# Refining a nanobody against an Actinomycetota transcriptional regulator

The target is a transcriptional regulator from Actinomycetota, or possibly one domain of it.

Target sequence: MFDTDQYWVQAAPFRALVARFLDLTGLPWPLIARHAGVPPAVVHRLLYGRDGRAPGRIPSDCARRLLAVDETQLVRLARDRYR

Starting nanobody: QVQLVESGGGLVQAGGSLRLSCAASGFTNPIFVARWYRQAPGKEREWVAAILISDGSAYYADSVKGRFTISRDNAKNTVYLQMNSLKPEDTAVYYCNVISERSGGTISVYWGQGTQVTVSA

Predicted structure:
Amino acid sequence: MFDTDQYWVQAAPFRALVARFLDLTGLPWPLIARHAGVPPAVVHRLLYGRDGRAPGRIPSDCARRLLAVDETQLVRLARDRYR
Amino acid sequence: QVQLVESGGGLVQAGGSLRLSCAASGFTNPIFVARWYRQAPGKEREWVAAILISDGSAYYADSVKGRFTISRDNAKNTVYLQMNSLKPEDTAVYYCNVISERSGGTISVYWGQGTQVTVSA
């Protein structure tokens, strides 16, 4: 049975969002994925694609989790890690 | 000069409703995403809702699902948060947040000043 709340959304805004998180913090992308609660494979595909091809869509739950990230909390995480 | 101006906060009794607005101005590039966050006294700021501007897809924190509705008016560059069935636990400063494209292929994130919502028992 399919999850009735799961669907797919355009990936491009989320690729930009993850790239912003990296630029803002200098954190390794796996820590970004862990903080957001998004599977590393999804974040990796957003950033690097598969065989150089960017994904067109991502699962809506992953989108929701990325949108819920507070950049201020990420900045604090980076400060704690790199002090 | 980019500005986000929140309005619509105030004092309301439990069970009541408020509609917050976030008017965006000075943007020269498309807005991708608008979000609402809130921060209660002594707590960390938390995400409340988000809307993708391109298709209107909306997402909510579990604590507000079914009570709050985020929406947009692209002609006015304004995002709304309709808050119904308000509870004292919803008392917080509410912040608008916007993600837009920048020249050069990066993005920018902007925050509003916040608007106080107080829900009395």

The site was largely helical, with target F14, L17 and R20 on one stretch and R64 to Q73 on another. The nanobody approached it with its framework and all three CDR loops. Numbering is sequential along each chain and follows no antibody scheme. All structures and outcomes here were computed, not measured.

## 1. L52I + V109A

This pair left predicted binding about the same. In CDR2, isoleucine kept the leucine's contact with target F14 and added P13. In CDR3, alanine only grazed target R20 and E71, where valine had packed, and binder I107 lost target L17. Gains and losses may have cancelled. The starting design remained the running best.

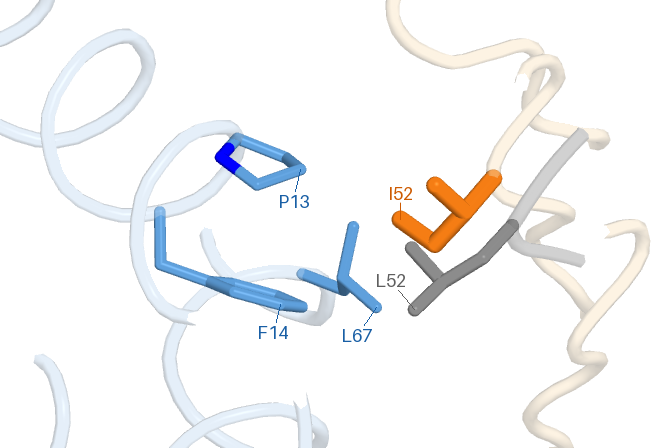
L52I is shown beside target P13, F14 and L67, with the old side chain gray, the new one orange and target residues blue. In every panel, a dashed line is a polar contact in that particular model; only those that persist from model to model count as bonds in the text.

## 2. D55N

D55N came out ahead in the prediction and was carried forward. It removed a negative charge from CDR2, but neither residue made a lasting contact with the target, so the contacts do not explain the gain.

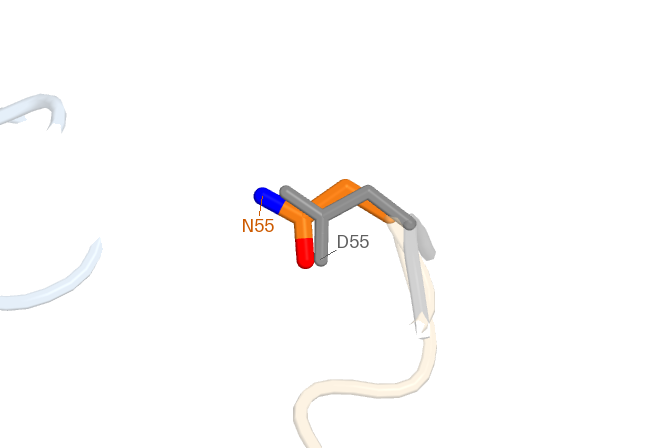
D55N is shown with the old binder laid onto the new pose and no target residue near enough to draw.

## 3. Y59H

Y59H was predicted to weaken binding greatly and was dropped. The CDR2 tyrosine had lain against target F14, R64 and L67, whereas the histidine design could not be placed reliably. A smaller, more polar ring probably covered this largely nonpolar patch less well.

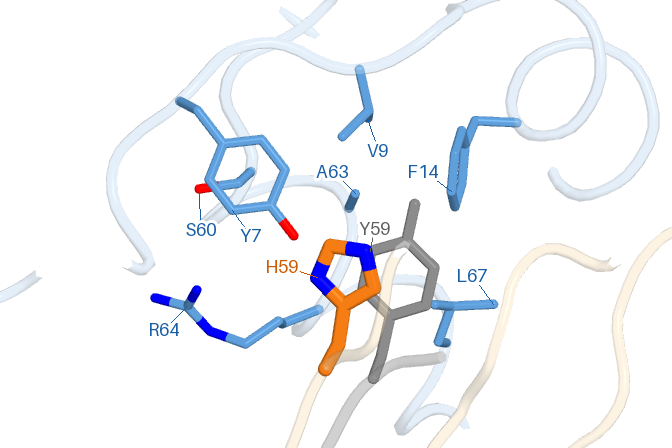
Y59H is shown with target residues including F14, R64 and L67.

## 4. F32R + G105A

These changes fell far behind in the prediction and were discarded. F32 in CDR1 had rested on target P13 and L17, while G105 in CDR3 had no stable contact. The new complex was too uncertain to interpret. Placing a charge on a nonpolar surface or restricting the loop could each have contributed.

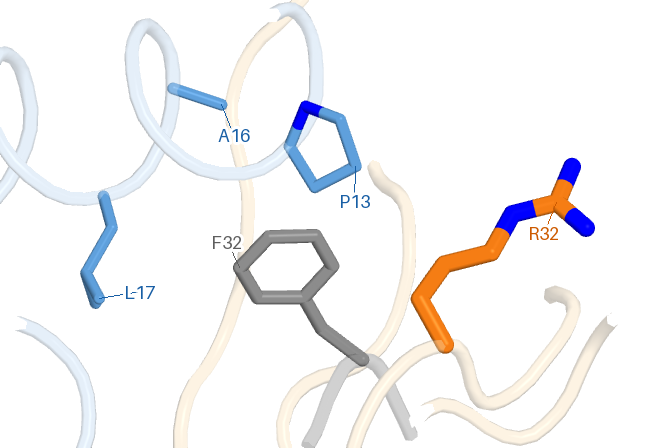
F32R is shown near target P13, A16 and L17.

## 5. L52T + G105H

The pair underperformed in silico and was not kept. The shorter, polar threonine gave up the leucine's packing on target P13 and F14, and position 105 still formed no persistent contact. Lost hydrophobic contact is a plausible cause, although an effect of histidine on the loop cannot be excluded.

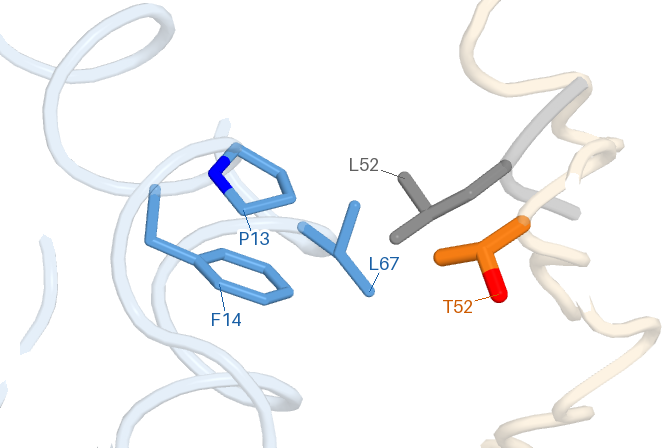
L52T is shown near target P13, F14 and L67.

## 6. Y59A

Alanine at 59 was predicted to weaken binding sharply and was rejected. It removed the ring that had covered target F14, R64 and L67, and no dependable pose remained. Together with Y59H, this suggested that the tyrosine anchored the interface.

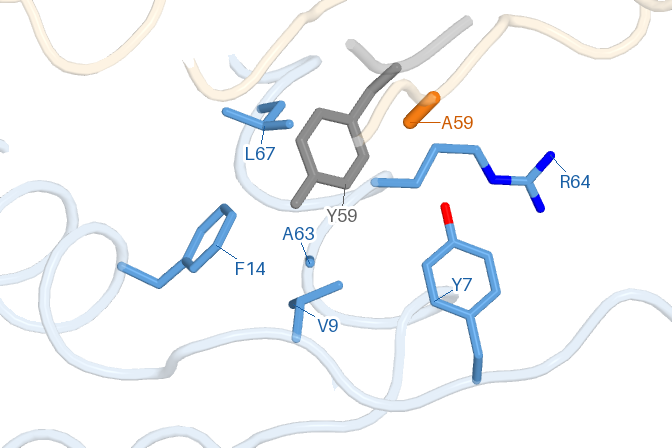
Y59A is shown with target residues including F14, R64 and L67.

## 7. R35K + Y59M

This design came out behind the running best in the prediction and was set aside. R35 in CDR1 had hydrogen-bonded to the backbone of target L67 and V69 and formed a salt bridge with E71. Lysine keeps the charge but lacks arginine's forked hydrogen-bonding group, and methionine lacks tyrosine's flat ring. Either loss might have mattered, and the new pose was uncertain.

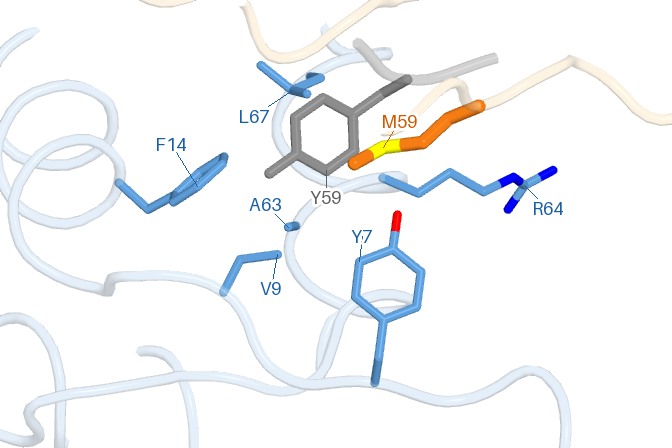
Y59M is shown with target residues including F14, R64 and L67.

## 8. A50W + Y59W

The two tryptophans underperformed badly in silico and were dropped. Both replaced CDR2 residues that had touched target L67, and the model found no convincing placement. Crowding is a reasonable guess, but neither change was tested alone.

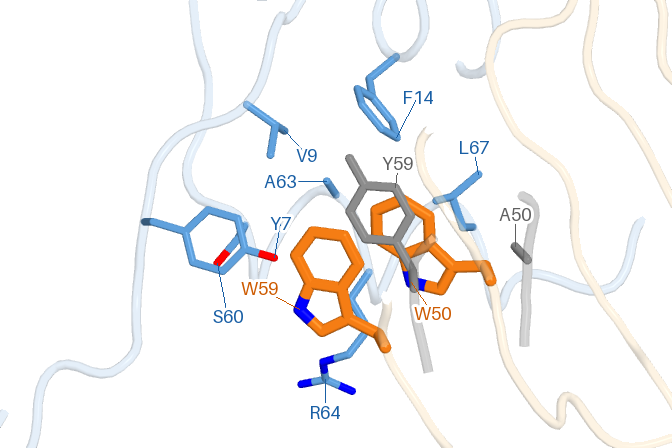
Y59W and A50W are shown with target residues including F14, R64 and L67.

## 9. V109A

Alone, V109A was predicted to weaken binding and was not adopted. Valine had packed against target E71, whereas alanine only brushed E71 and R20. A new salt bridge from framework E44 to target R76 apparently did not compensate.

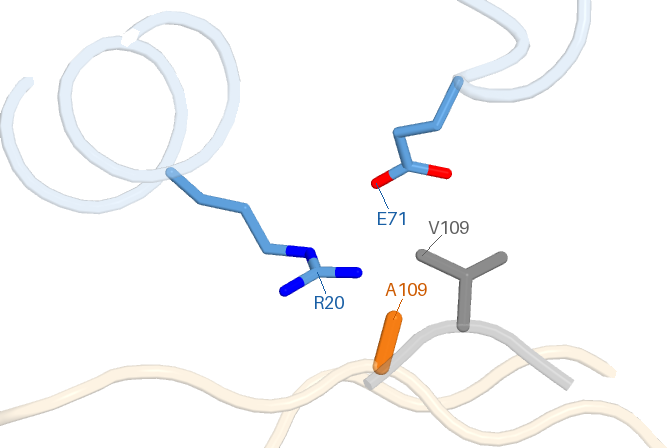
V109A is shown beside target R20 and E71.

## 10. V33I + I107L

The pair outperformed the running best in silico and joined D55N. In CDR1, the larger I33 stayed on target L67. In CDR3, L107 kept the packing on target R20, added A16 and made a backbone hydrogen bond to R20. Leucine branches farther from the backbone than isoleucine, which may have helped the loop settle, though the credit belongs to the pair.

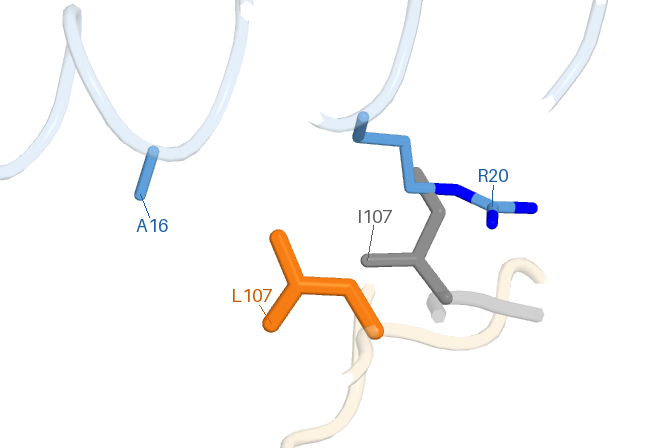
I107L is shown beside target A16 and R20.

## 11. I99W

I99W came out behind in the prediction and was discarded. The CDR3 isoleucine had scarcely reached target L17 and E71. Tryptophan packed on L17, R20 and F21, but binder V109 lost its contact with R20. The bulky ring may have gained its contacts by disturbing its neighbours.

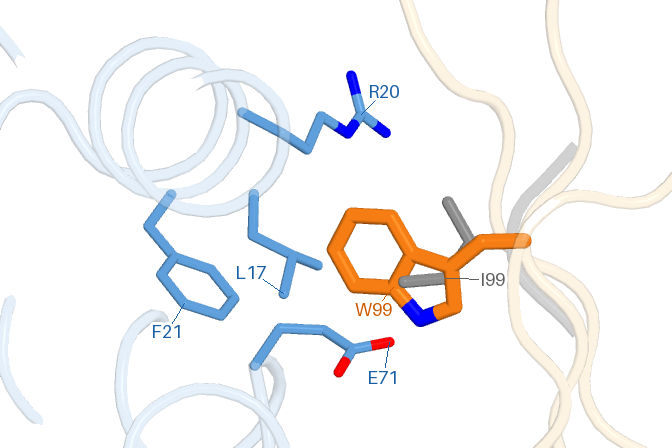
I99W is shown with target L17, R20, F21 and E71.

## 12. F32V + L52I

Predicted binding hardly moved, so the running best stood. V32 gave up the phenylalanine's packing on target P13 and A16, while I52 kept F14 and L67 but lost P13. Those lost contacts therefore seemed dispensable.

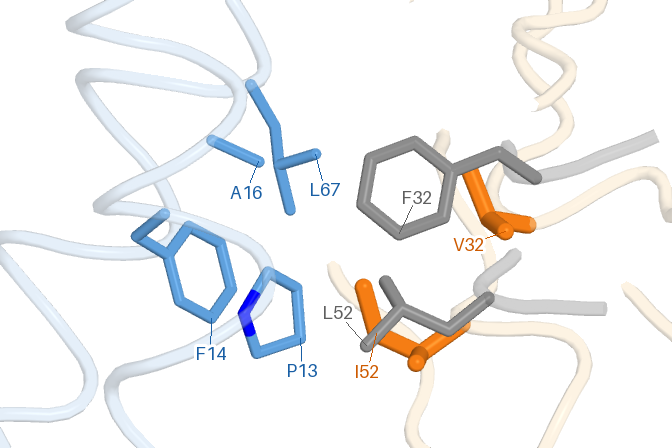
L52I and F32V are shown with target P13, F14, A16 and L67.

## 13. F32V + V109G

This combination was predicted to strengthen binding greatly and became the running best. V32 again lost target P13 and A16, and G109 only skimmed target R20, where valine had packed. Elsewhere, framework R45 gained a backbone hydrogen bond to target Q73.

Glycine's flexibility might have let the nanobody reseat itself. Smaller size alone is a poor explanation, since V109A had underperformed in silico. Neither change was isolated, and the local contacts do not account for so large a gain.

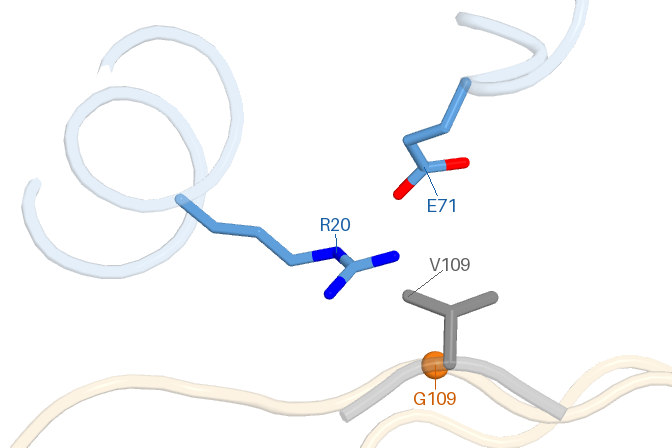
V109G is shown beside target R20 and E71.

## 14. I99L + S103R

These CDR3 changes made little difference in the prediction and were not retained. L99 packed on target R20, which isoleucine had only grazed, while position 103 had no lasting contact before or after. Binder T106 gained packing on target A19 and a hydrogen bond to the R20 backbone, and binder L107 reached L17. Losing the bond between binder R45 and target Q73 may have offset this.

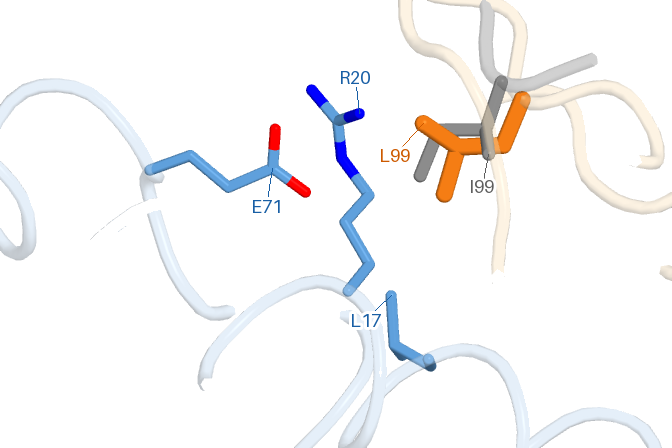
I99L is shown with target L17, R20 and E71.

## 15. I33V + G109D

The pair was predicted to weaken binding markedly and was rejected. V33 still touched target L67. D109 packed against target R20 and formed a salt bridge with it, but also sat close to the negatively charged E71. Repulsion or lost glycine flexibility may have outweighed the bridge, and the reversal at 33 could also have contributed.

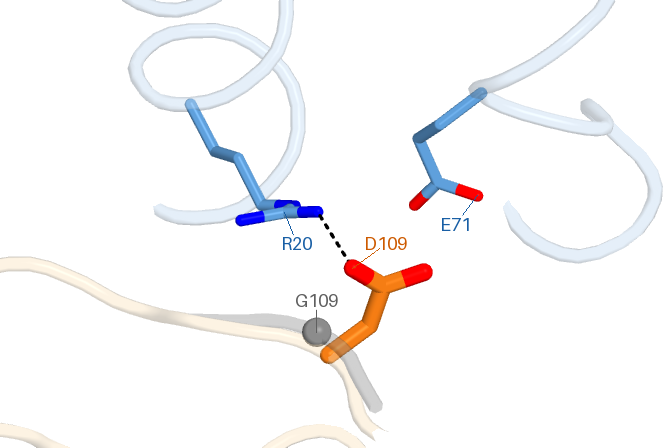
G109D is shown with target R20 and E71.

## 16. I99L

By itself, I99L finished about level in the prediction and was not kept. The trade seen in design 14 recurred: binder L99, T106 and L107 gained contacts around target L17 to R20, while binder R45 lost its bond to Q73. That rearrangement therefore did not require S103R.

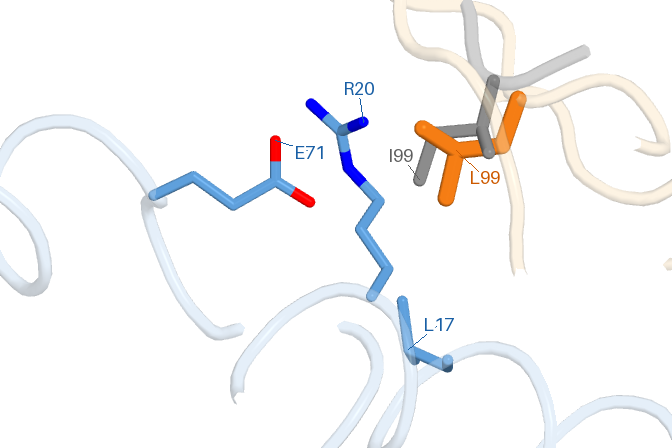
I99L is shown beside target L17, R20 and E71.

## 17. L52I + S108G

This pair performed much like the running best in silico and was left out. I52 extended its packing from target F14 to P13 and L67, and binder I33 gained L17. In CDR3, position 108 only brushed target R20 as either residue. Binder R45 again lost its bond to Q73, perhaps cancelling the added packing.

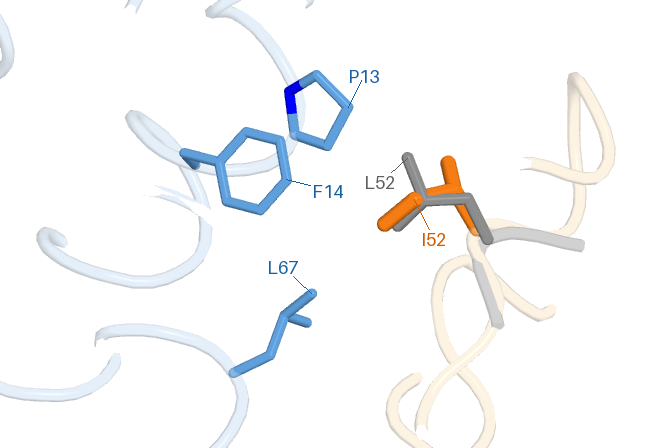
L52I is shown with target P13, F14 and L67.

## The final design

Design 13 was the overall best, carrying F32V + V33I + D55N + I107L + V109G. It came out far ahead of the start in the prediction, with a confidently modelled interface.

Final nanobody: QVQLVESGGGLVQAGGSLRLSCAASGFTNPIVIARWYRQAPGKEREWVAAILISNGSAYYADSVKGRFTISRDNAKNTVYLQMNSLKPEDTAVYYCNVISERSGGTLSGYWGQGTQVTVSA

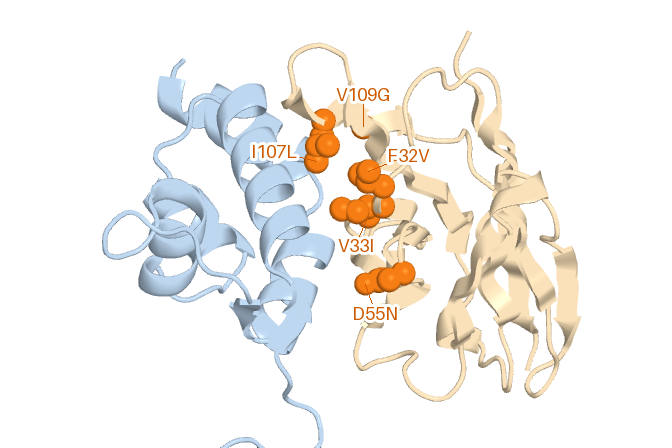
The final complex is shown with the target pale blue, the binder pale orange and side chains that differ from the start as orange spheres.

## What this target wants from a binder

The predictions favor a nonpolar cover over target L67, supplied by binder I33, W47, A50 and Y59, with leucine or isoleucine at 52 against target F14. Tyrosine was the preferred residue at 59, where every design with a replacement lost its reliable pose.

Beside that patch, the modelled interface relies on polar partners. Binder R35 and Y37 hydrogen-bond to the target backbone, and R35, R45 and E44 pair with target E71, D70 and R76, respectively. Of these binder residues, only R35 was varied, and never alone.

Near target A16 and R20, the predictions favor leucine at 107 and glycine at 109, each introduced with a partner change, I33 and V32 respectively. They also prefer asparagine to aspartate at 55. They argue against tryptophan at 99 and, less certainly, bulk at 50, arginine at 32, a small polar residue at 52 and an acidic residue near target E71. Extra contacts alone did not reliably strengthen predicted binding.